The target is a PqqD family protein from Polaribacter.

Target sequence: MKFFINQHIISSPYSNELMIYDSLLNKYYLIKGNGKEIFTLINEGKSVNEICSSISDLYGNDLIIQKEVMKFIYSMEEKKIIKRE

Starting nanobody, numbered sequentially along the chain: QVQLVESGGGLVQAGGSLTLSCVASGRTFSLFVMGWFRQAPGKEREFVAAIFVRYDSTNYADSVKGRFTISRDDAKNTVYLQMNSLKPEETAVYYCAAEDPDSESSSVLSFDYWGQGTQVTVSS

Computed backbone of the complex, before any changes:
């Protein structure tokens, strides 16, 4: 399963973080921690399973890490920052 | 409110197989992840397997990888645990668990909903 970033979304690197601007809703989001890496992997066309593998390789492969990754993806989809392919 | 009911437990010989079922009812459309845990007498409850319903993604404890398979039937709101090559040390009460997407806790045991459990006994 893959996602892509919606065309009305503008992202800007900001220190260790990522600033997201939704130009349709005129809303700003600040993405912290592992969310920046997850967003980058989505932008590179990685699947959900590939994203989980990449994060697990960095921090260990356990349920807690996978739940955090999936909750972040769910939140971004709910906010329409990303869309299912 | 979500209710979870496990079934399929029983007595099985070592090396045998067993399929557990967990039927979810209530507000099941919002479920994010469903999983299986087990607890042997005098031991802490431990993670076995989970399936992330929306993302076709699974996770297994190292001790069961390659022998256990978690799957879901959306039409029946049911999650299955296929257990193969069972070992005596896998004797335990098996619990189904589920979590909403907006849960604040990230602990392995912090699932929102739990079933009553089903006993699995593996004889040597």
């Amino acid at each position: 399963m893959k996602f892509f970033i919606n065309q009305h979304i503008i992202s800007s690197p900001y220190s260790n973080e990522l600033m997201i601007y939704d130009s349709l809703l005129n809303k700003y989001y600040l993405i912290k921690g592992n969310g920046k890496e997850i967003f980058t992997l989505i932008n590179e066309g990685k699947s959900v399973n590939e994203i989980c593998s990449s994060i697990s390789d960095l921090y260990g492969n356990d349920l807690i890490i996978q739940k955090e990754v999936m909750k972040f993806i769910y939140s971004m989809e709910e906010k329409k920052i990303i869309k299912r392919e | 409110q979500v209710q979870l009911v496990e079934s399929g437990g029983g007595l099985v010989q070592a090396g045998g197989s067993l399929t557990l079922s967990c039927v979810a009812s209530g507000r099941t459309f919002s479920l994010f992840v469903m999983g299986w845990f087990r607890q042997a007498p005098g031991k802490e409850r431990e993670f076995v397997a989970a399936i992330f319903v929306r993302y076709d993604s699974t996770n297994y404890a190292d001790s069961v990888k390659g022998r256990f398979t978690i799957s879901r039937d959306d039409a029946k709101n049911t999650v299955y645990l296929q257990m193969n090559s069972l070992k005596p040390e896998e004797t335990a009460v098996y619990y189904c668990a589920a979590e909403d997407p907006d849960s604040e806790s990230s602990s392995v045991l912090s699932f929102d909903y739990w079933g009553q459990g089903t006993q699995v006994t593996v004889s040597s």

All structures and binding effects described here were computed with a model, not measured.

## Candidate 1: N59L/E99K

With N59L/E99K, predicted affinity fell sharply. In the starting nanobody, Asn59 of CDR2 lay against target Leu63 and hydrogen-bonded to Gln66, while Glu99 of CDR3 formed salt bridges with target Lys67 and Lys71. Leucine cannot make that side-chain hydrogen bond, and lysine brings positive charge toward the target's lysines. Either could have been costly, but the model found no reliable binding arrangement to examine.

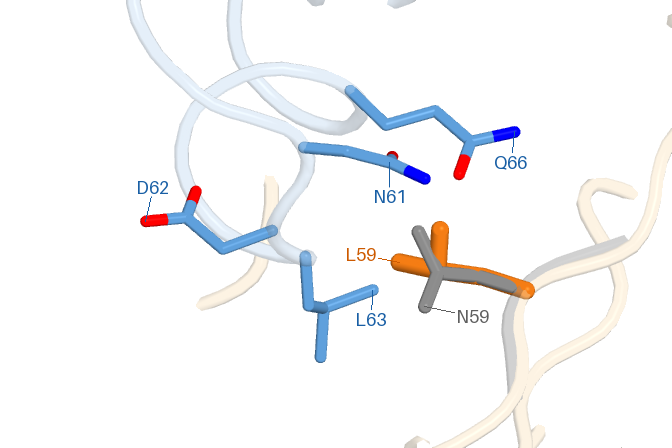
N59L overlaid on the earlier design's pose near target Leu63 and Gln66, with the old side chain gray, the new one orange and target residues blue. These views use one predicted model apiece and draw its polar contacts as dashes; only those that persist from model to model count as bonds in the text.

## Candidate 2: F52L/S105T

F52L/S105T was strongly disfavored by the calculation. The nanobody's Phe52, in CDR2, had rested against Leu63, Gln66, Lys67 and Met70 on a target helix, whereas Ser105 in CDR3 only grazed Lys67 and Lys71. The new complex was too uncertain to interpret. Losing the broad aromatic ring seemed the likelier cause, since leucine covers less surface.

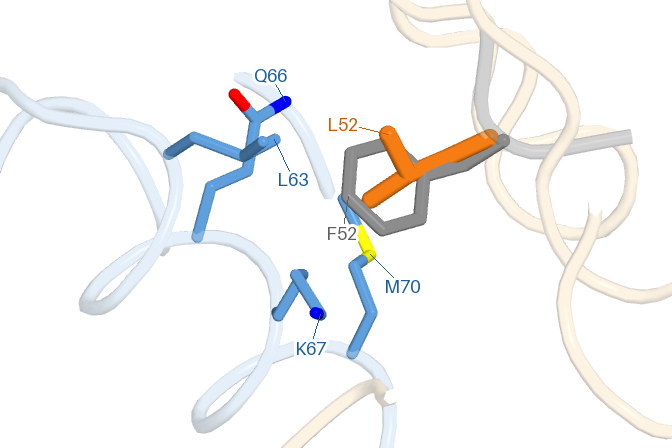
F52L overlaid on the earlier pose, with target Leu63, Gln66, Lys67 and Met70.

## Candidate 3: T58S/E99W

T58S/E99W was a much poorer predicted binder. Thr58 in CDR2 had bonded to target Gln66 through its backbone, which serine could in principle still do. Tryptophan at 99, however, is bulky and cannot form salt bridges with the target's lysines. No dependable pose emerged, but both replacements of Glu99 had removed its negative charge, suggesting that the charge mattered.

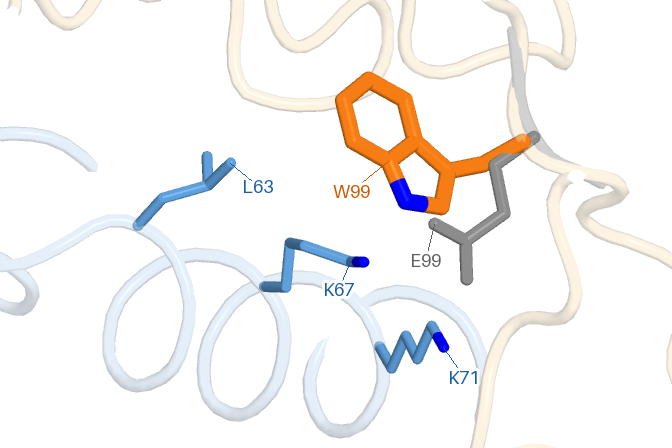
E99W superimposed on the earlier pose beside target Leu63, Lys67 and Lys71.

## Candidate 4: F32L/S57K

The pair F32L/S57K was predicted to be severely damaging. Phe32 in CDR1 had covered target Met70, Lys71 and Tyr74, and Ser57 in CDR2 had hydrogen-bonded to target Asn49 and Gln66. Leucine may have covered too little, or the long, charged lysine may have fitted badly in serine's place. Without a credible pose, these explanations could not be separated.

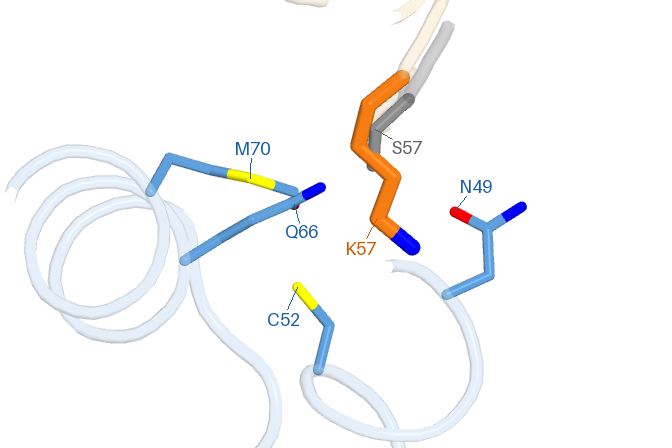
S57K overlaid on the earlier pose among target Asn49, Cys52, Gln66 and Met70.

## Candidate 5: Y55F/T58A/S106Y

Predicted affinity was far lower for Y55F/T58A/S106Y, which the model could not place with confidence. Tyr55 in CDR2 had nestled among target Phe3, Met70, Ile73 and Tyr74 and hydrogen-bonded to the Tyr74 backbone. Phenylalanine keeps the ring but lacks the hydroxyl. Alanine also shortened nanobody residue 58, and a large tyrosine replaced CDR3's Ser106, which had only skimmed target Ile64 and Glu68. Any of these might have contributed.

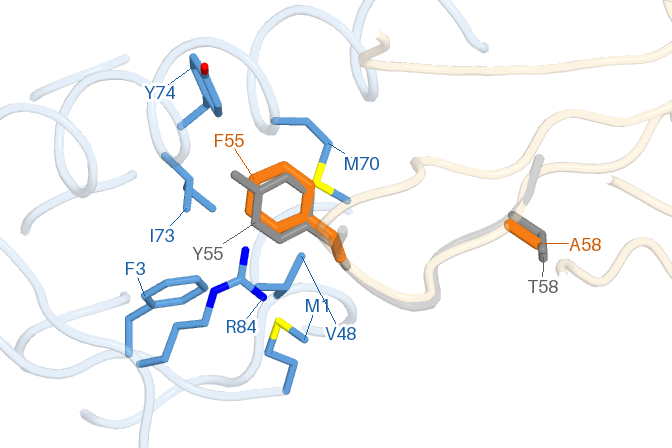
Y55F and T58A, with target residues including Phe3, Met70, Ile73 and Tyr74.

## Candidate 6: R54S/S107D

R54S/S107D produced a steep fall in predicted affinity. Arg54 in CDR2 had leaned on target Tyr74 and made a backbone hydrogen bond to Arg84, despite their like charges. Ser107 in CDR3 had a backbone hydrogen bond to target Lys67. Aspartate there might have been repelled by the target's nearby Glu68, but no trustworthy pose was available, and the old contacts did not settle the cause.

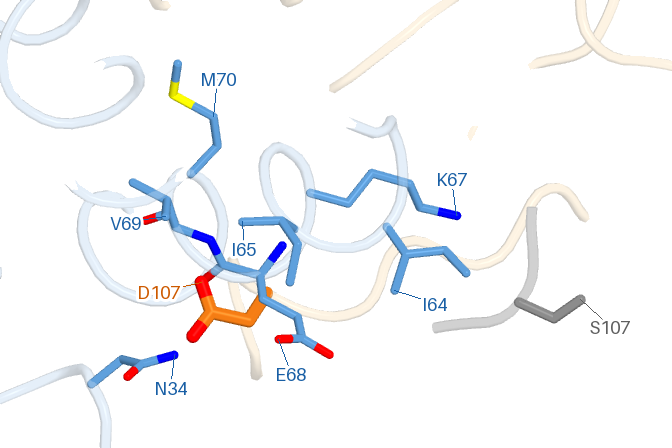
S107D laid onto the earlier pose near target Ile64, Lys67 and Glu68.

## Candidate 7: F52L/V108A

The calculation heavily disfavored F52L/V108A. Besides removing the ring at nanobody position 52, it shortened CDR3's Val108, which had touched target Leu63 and Ile64. Both changes reduced the nonpolar surface available to the helix, and the binding geometry became uncertain. F52L had now fared badly with different partners, adding to the suspicion that Phe52 was needed.

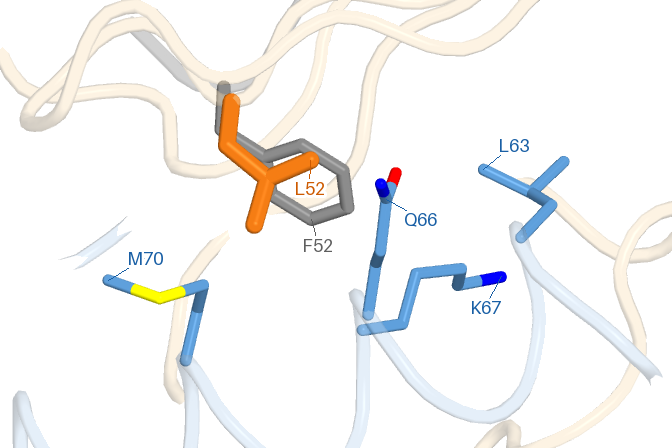
F52L with target Leu63, Gln66, Lys67 and Met70.

## Candidate 8: R54G/P101I

R54G/P101I was predicted to be advantageous and became the working design. Gly54 kept the backbone hydrogen bond to target Arg84, giving up the Tyr74 contact but also the adjacent like charge. In CDR3, Pro101 had touched target Tyr74, and isoleucine reached Met70 as well. The nanobody's Asp102 gained contact with Tyr74, while its Phe32 lost Met70 and Lys71. Reduced repulsion, new nonpolar contact or both could explain the gain.

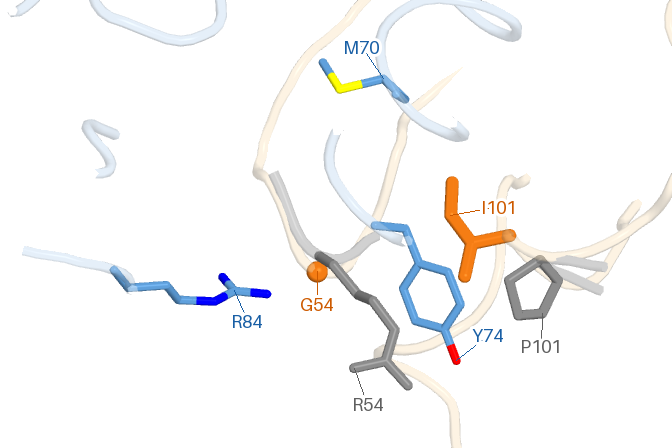
R54G and P101I with target Met70, Tyr74 and Arg84.

## Candidate 9: F52L/F111Y

Adding F52L/F111Y to the working design lowered predicted affinity greatly. Nanobody Phe52 and Phe111, the latter in CDR3, had both contacted target Leu63. Tyrosine introduced a polar hydroxyl near that greasy side chain, which may have been unfavorable. No convincing pose resulted, however, and the recurring loss of the Phe52 ring remained an equally plausible cause.

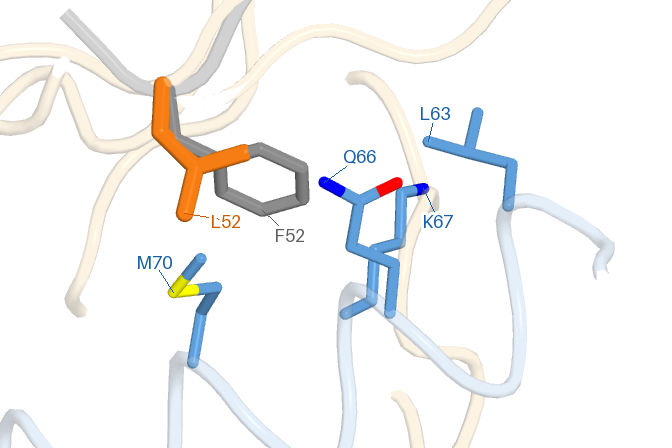
F52L overlaid on the earlier pose against target Leu63, Gln66, Lys67 and Met70.

## Candidate 10: Y55T/S106T/F111Y

Y55T/S106T/F111Y was a far poorer predicted binder than the working design. There, nanobody Tyr55 still lay among target Phe3, Met70, Ile73 and Tyr74, but its hydrogen bond went to Glu77. Threonine was probably too short to serve the same purpose. Nanobody Ser106 had no consistent contact to lose, while F111Y again altered a neighbor of target Leu63. The new pose was unreliable.

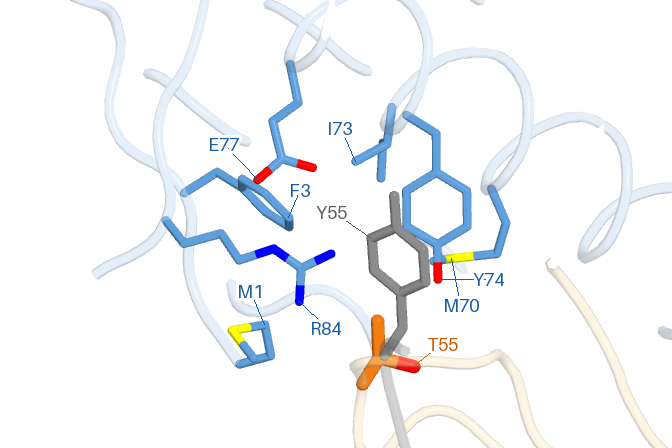
Y55T with target residues including Phe3, Met70, Ile73, Tyr74 and Glu77.

## Candidate 11: Y55L/N59Q/S105I

Predicted affinity dropped a long way with Y55L/N59Q/S105I, and the model did not settle on a complex. Leucine at nanobody position 55 offered nonpolar surface but neither a ring nor a hydroxyl for target Glu77. Glutamine lengthened residue 59, possibly misplacing the amide that had bonded to target Gln66. Nanobody Ser105 had only brushed target Lys71, so the effect of isoleucine there was unclear.

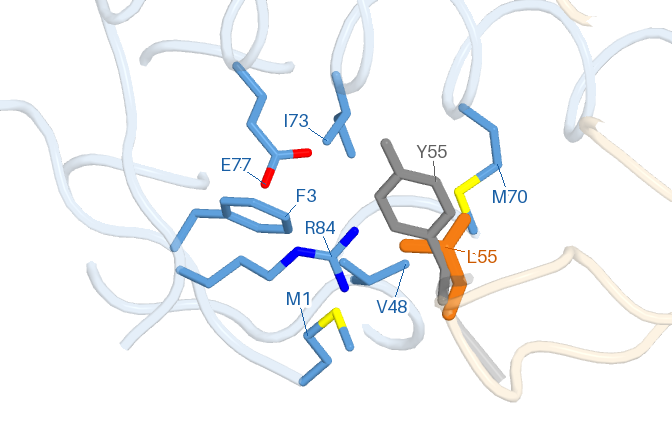
Y55L superimposed on the earlier pose near target Phe3, Met70, Ile73 and Glu77.

## Candidate 12: F52I/S57T

F52I/S57T was disfavored by the calculation. Nanobody Ile52 kept contact with target Gln66 and Met70 but lost Leu63 and Lys67, consistent with an aliphatic side chain covering less helix than the ring. Thr57 touched target Gln66 without making serine's hydrogen bonds to Asn49 and Gln66. A new contact between nanobody Ile101 and target Lys71 apparently did not compensate.

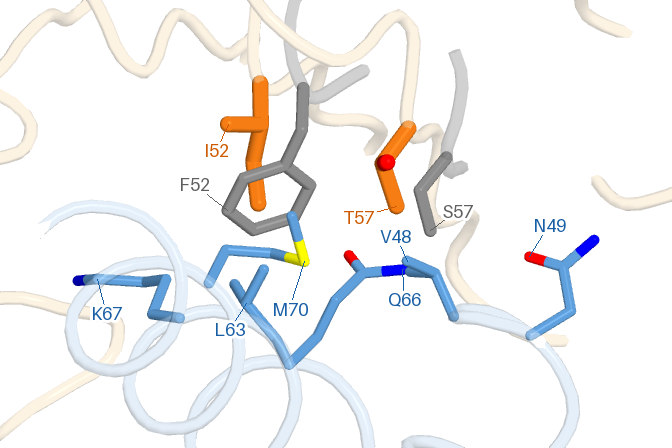
F52I and S57T with target Asn49, Leu63, Gln66, Lys67 and Met70.

## Candidate 13: G54R/Y55F/S110A

For G54R/Y55F/S110A, predicted affinity was lower. The restored nanobody Arg54 touched target Tyr74 and formed salt bridges with Glu77 and Glu78, but again sat near the positively charged Arg84. Phe55 kept tyrosine's nonpolar contacts and added target Val48, while losing the hydrogen bond to Glu77. In CDR3, Ala110 gave up serine's faint contact with target Lys67. The lost hydroxyl and renewed repulsion may have outweighed the added contacts.

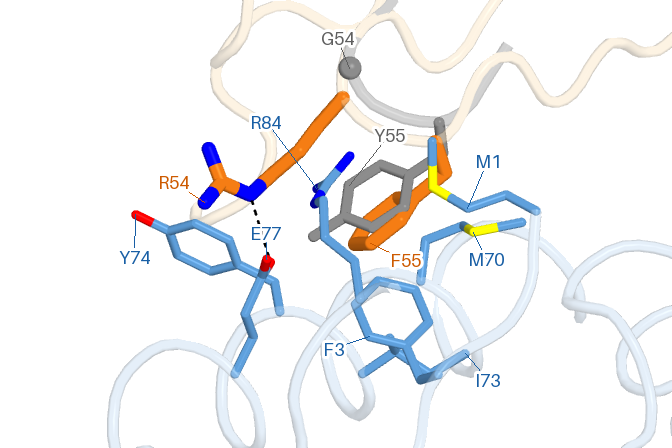
Y55F and G54R with target residues including Phe3, Met70, Tyr74, Glu77 and Arg84.

## Candidate 14: F52S/S110R/F111V

F52S/S110R/F111V was predicted to be highly damaging. Serine at 52 and valine at 111 removed nanobody rings that had lain against target Leu63, while Arg110 placed positive charge where serine had grazed target Lys67. Both lost packing and repulsion were plausible, though the complex was too poorly defined to show either.

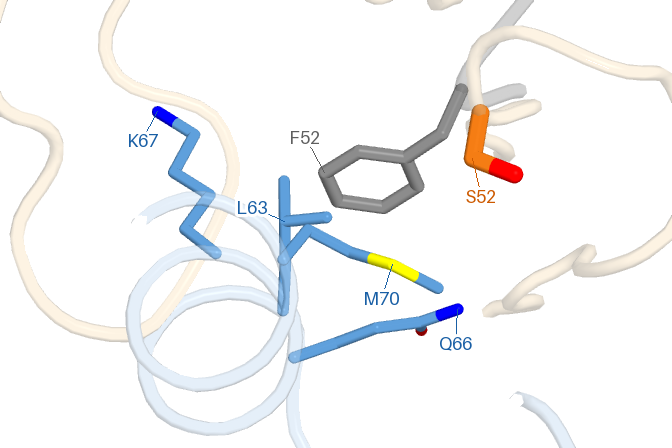
F52S laid onto the earlier pose beside target Leu63, Gln66, Lys67 and Met70.

## Candidate 15: V33L/S57V

Predicted affinity rose with V33L/S57V, and both changes were carried into the working design. In CDR1, Val33 had made no consistent contact, whereas the longer leucine reached target Lys67. Nanobody Val57 exchanged serine's hydrogen bonds for close contact with target Val48, Gln66 and Met70. Threonine, similar in shape but polar, had been listed against only Gln66 in its modelled pose, suggesting that this site suited a small hydrophobic group. Leu33 may equally have supplied the gain.

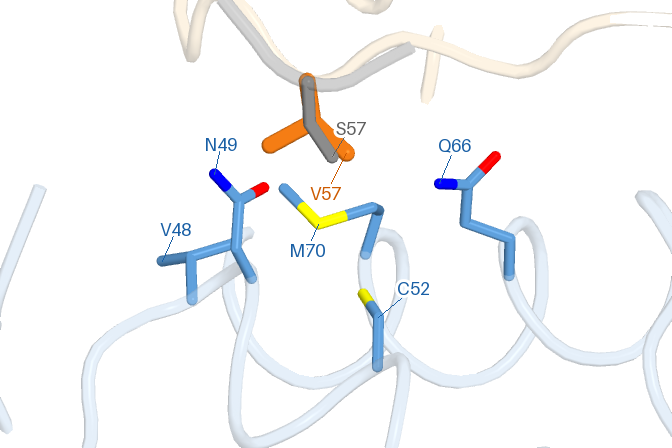
S57V among target Val48, Asn49, Cys52, Gln66 and Met70.

## Candidate 16: V57G/I101Y

The calculation strongly disfavored V57G/I101Y. Without a side chain, nanobody residue 57 lost target Val48 and Met70 and scarcely reached Gln66. Nanobody Tyr101 kept target Tyr74 but lost Met70. The nanobody's Phe32 gained contact with Met70, Lys71 and Tyr74, while its Asp102 left Tyr74. The space vacated by valine was a likely cost, although tyrosine may have contributed.

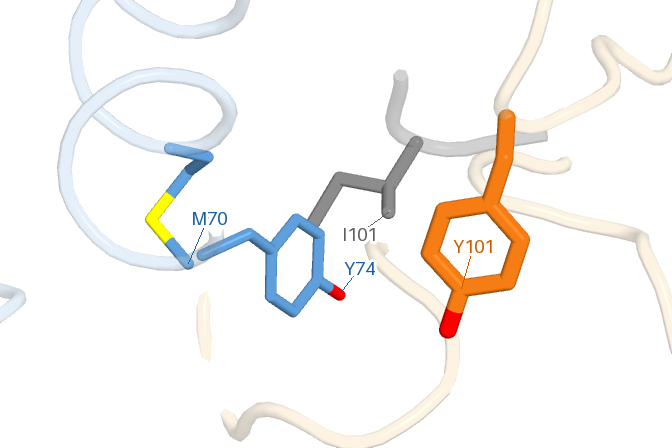
I101Y with target Met70 and Tyr74.

## Candidate 17: D56G/D100R/I101K

D56G/D100R/I101K was a better predicted binder and became the working design. CDR2 residue 56 had no stable target contact before or after, and Arg100 in CDR3 only brushed target Lys71. Nanobody Lys101 kept Tyr74 but lost Met70, and Phe32 returned to target Met70, Lys71 and Tyr74. The nanobody's Asp102 lost Tyr74 and its Tyr55 lost Met1.

These contacts did not explain the gain well, since a similar Phe32 shift had accompanied the previous candidate's fall. Altered loop shape or overall charge may have mattered.

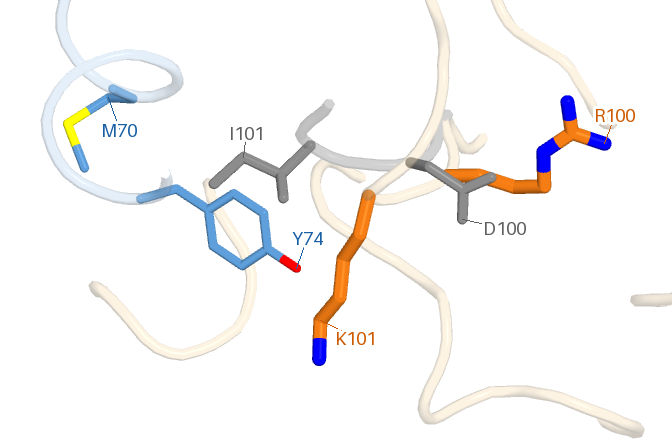
I101K and D100R with target Met70 and Tyr74.

## Candidate 18: Y55N/S106F

With Y55N/S106F, predicted affinity was much lower, and no reliable pose was obtained. Nanobody Tyr55 had contacted target Phe3 and Met70 and hydrogen-bonded to Glu77. Asparagine can form hydrogen bonds but lacks tyrosine's reach and nonpolar face. Phenylalanine at nanobody position 106 may also have crowded target Ile64, which serine had only skimmed.

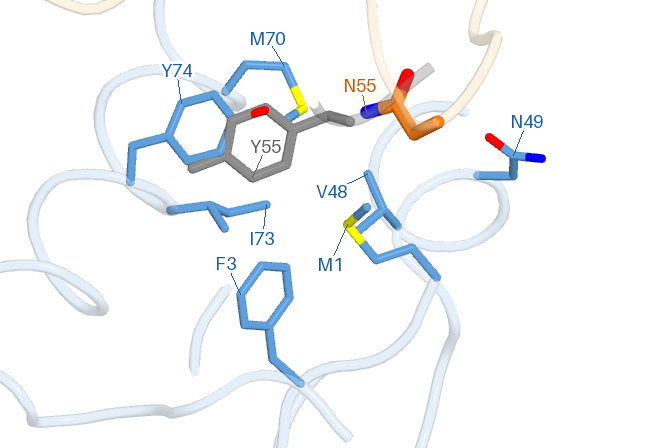
Y55N overlaid on the earlier pose near target Phe3, Met70, Ile73 and Tyr74.

## The final design and what the target favors

Candidate 17 was the best overall, differing from the start by V33L/R54G/D56G/S57V/D100R/I101K. Its predicted affinity was far higher than the starting nanobody's, although the modelled interface was only moderately certain.

Final sequence: QVQLVESGGGLVQAGGSLTLSCVASGRTFSLFLMGWFRQAPGKEREFVAAIFVGYGVTNYADSVKGRFTISRDDAKNTVYLQMNSLKPEETAVYYCAAERKDSESSSVLSFDYWGQGTQVTVSS

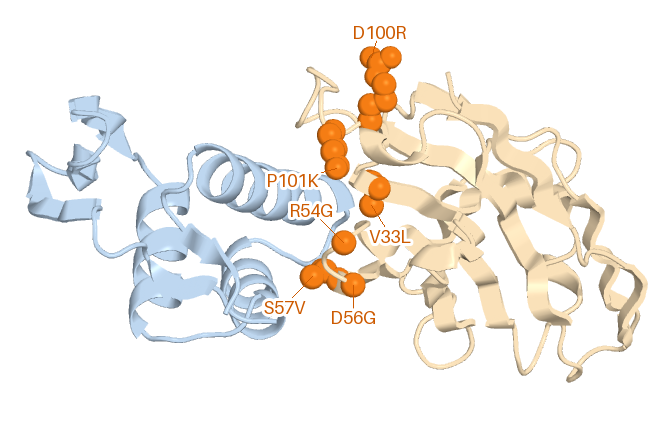
The whole final complex, with the target pale blue, the nanobody pale orange and side chains that differ from the start as orange spheres.

Because changes always came in groups, the preferences at individual positions are inferences. The predictions favored aromatic coverage of the target helix running from Leu63 to Tyr74. Nanobody Phe52 lay over Gln66, Lys67 and Met70, Phe32 over Met70, Lys71 and Tyr74, and framework Phe47 joined Phe111 at Leu63. Tyr55 supplied both a ring for target Phe3 and Met70 and a hydroxyl for Glu77.

Around this core, the calculation favored nanobody designs with an acidic Glu99 facing target Lys67 and Lys71, Asn59 bonding to Gln66, a compact hydrophobic Val57 against Val48 and Met70, and Leu33 reaching Lys67. Backbone hydrogen bonds tied nanobody residues 54, 58 and 103 to target Arg84, Gln66 and Lys71, respectively, and glycine sufficed at 54. Position 101 was more permissive, with isoleucine and lysine each touching target Tyr74 in an improved design.

The predictions argued against replacing nanobody Phe52 or Tyr55, removing the charge at 99, or putting glycine or lysine at 57, since every candidate that did so was a poorer predicted binder.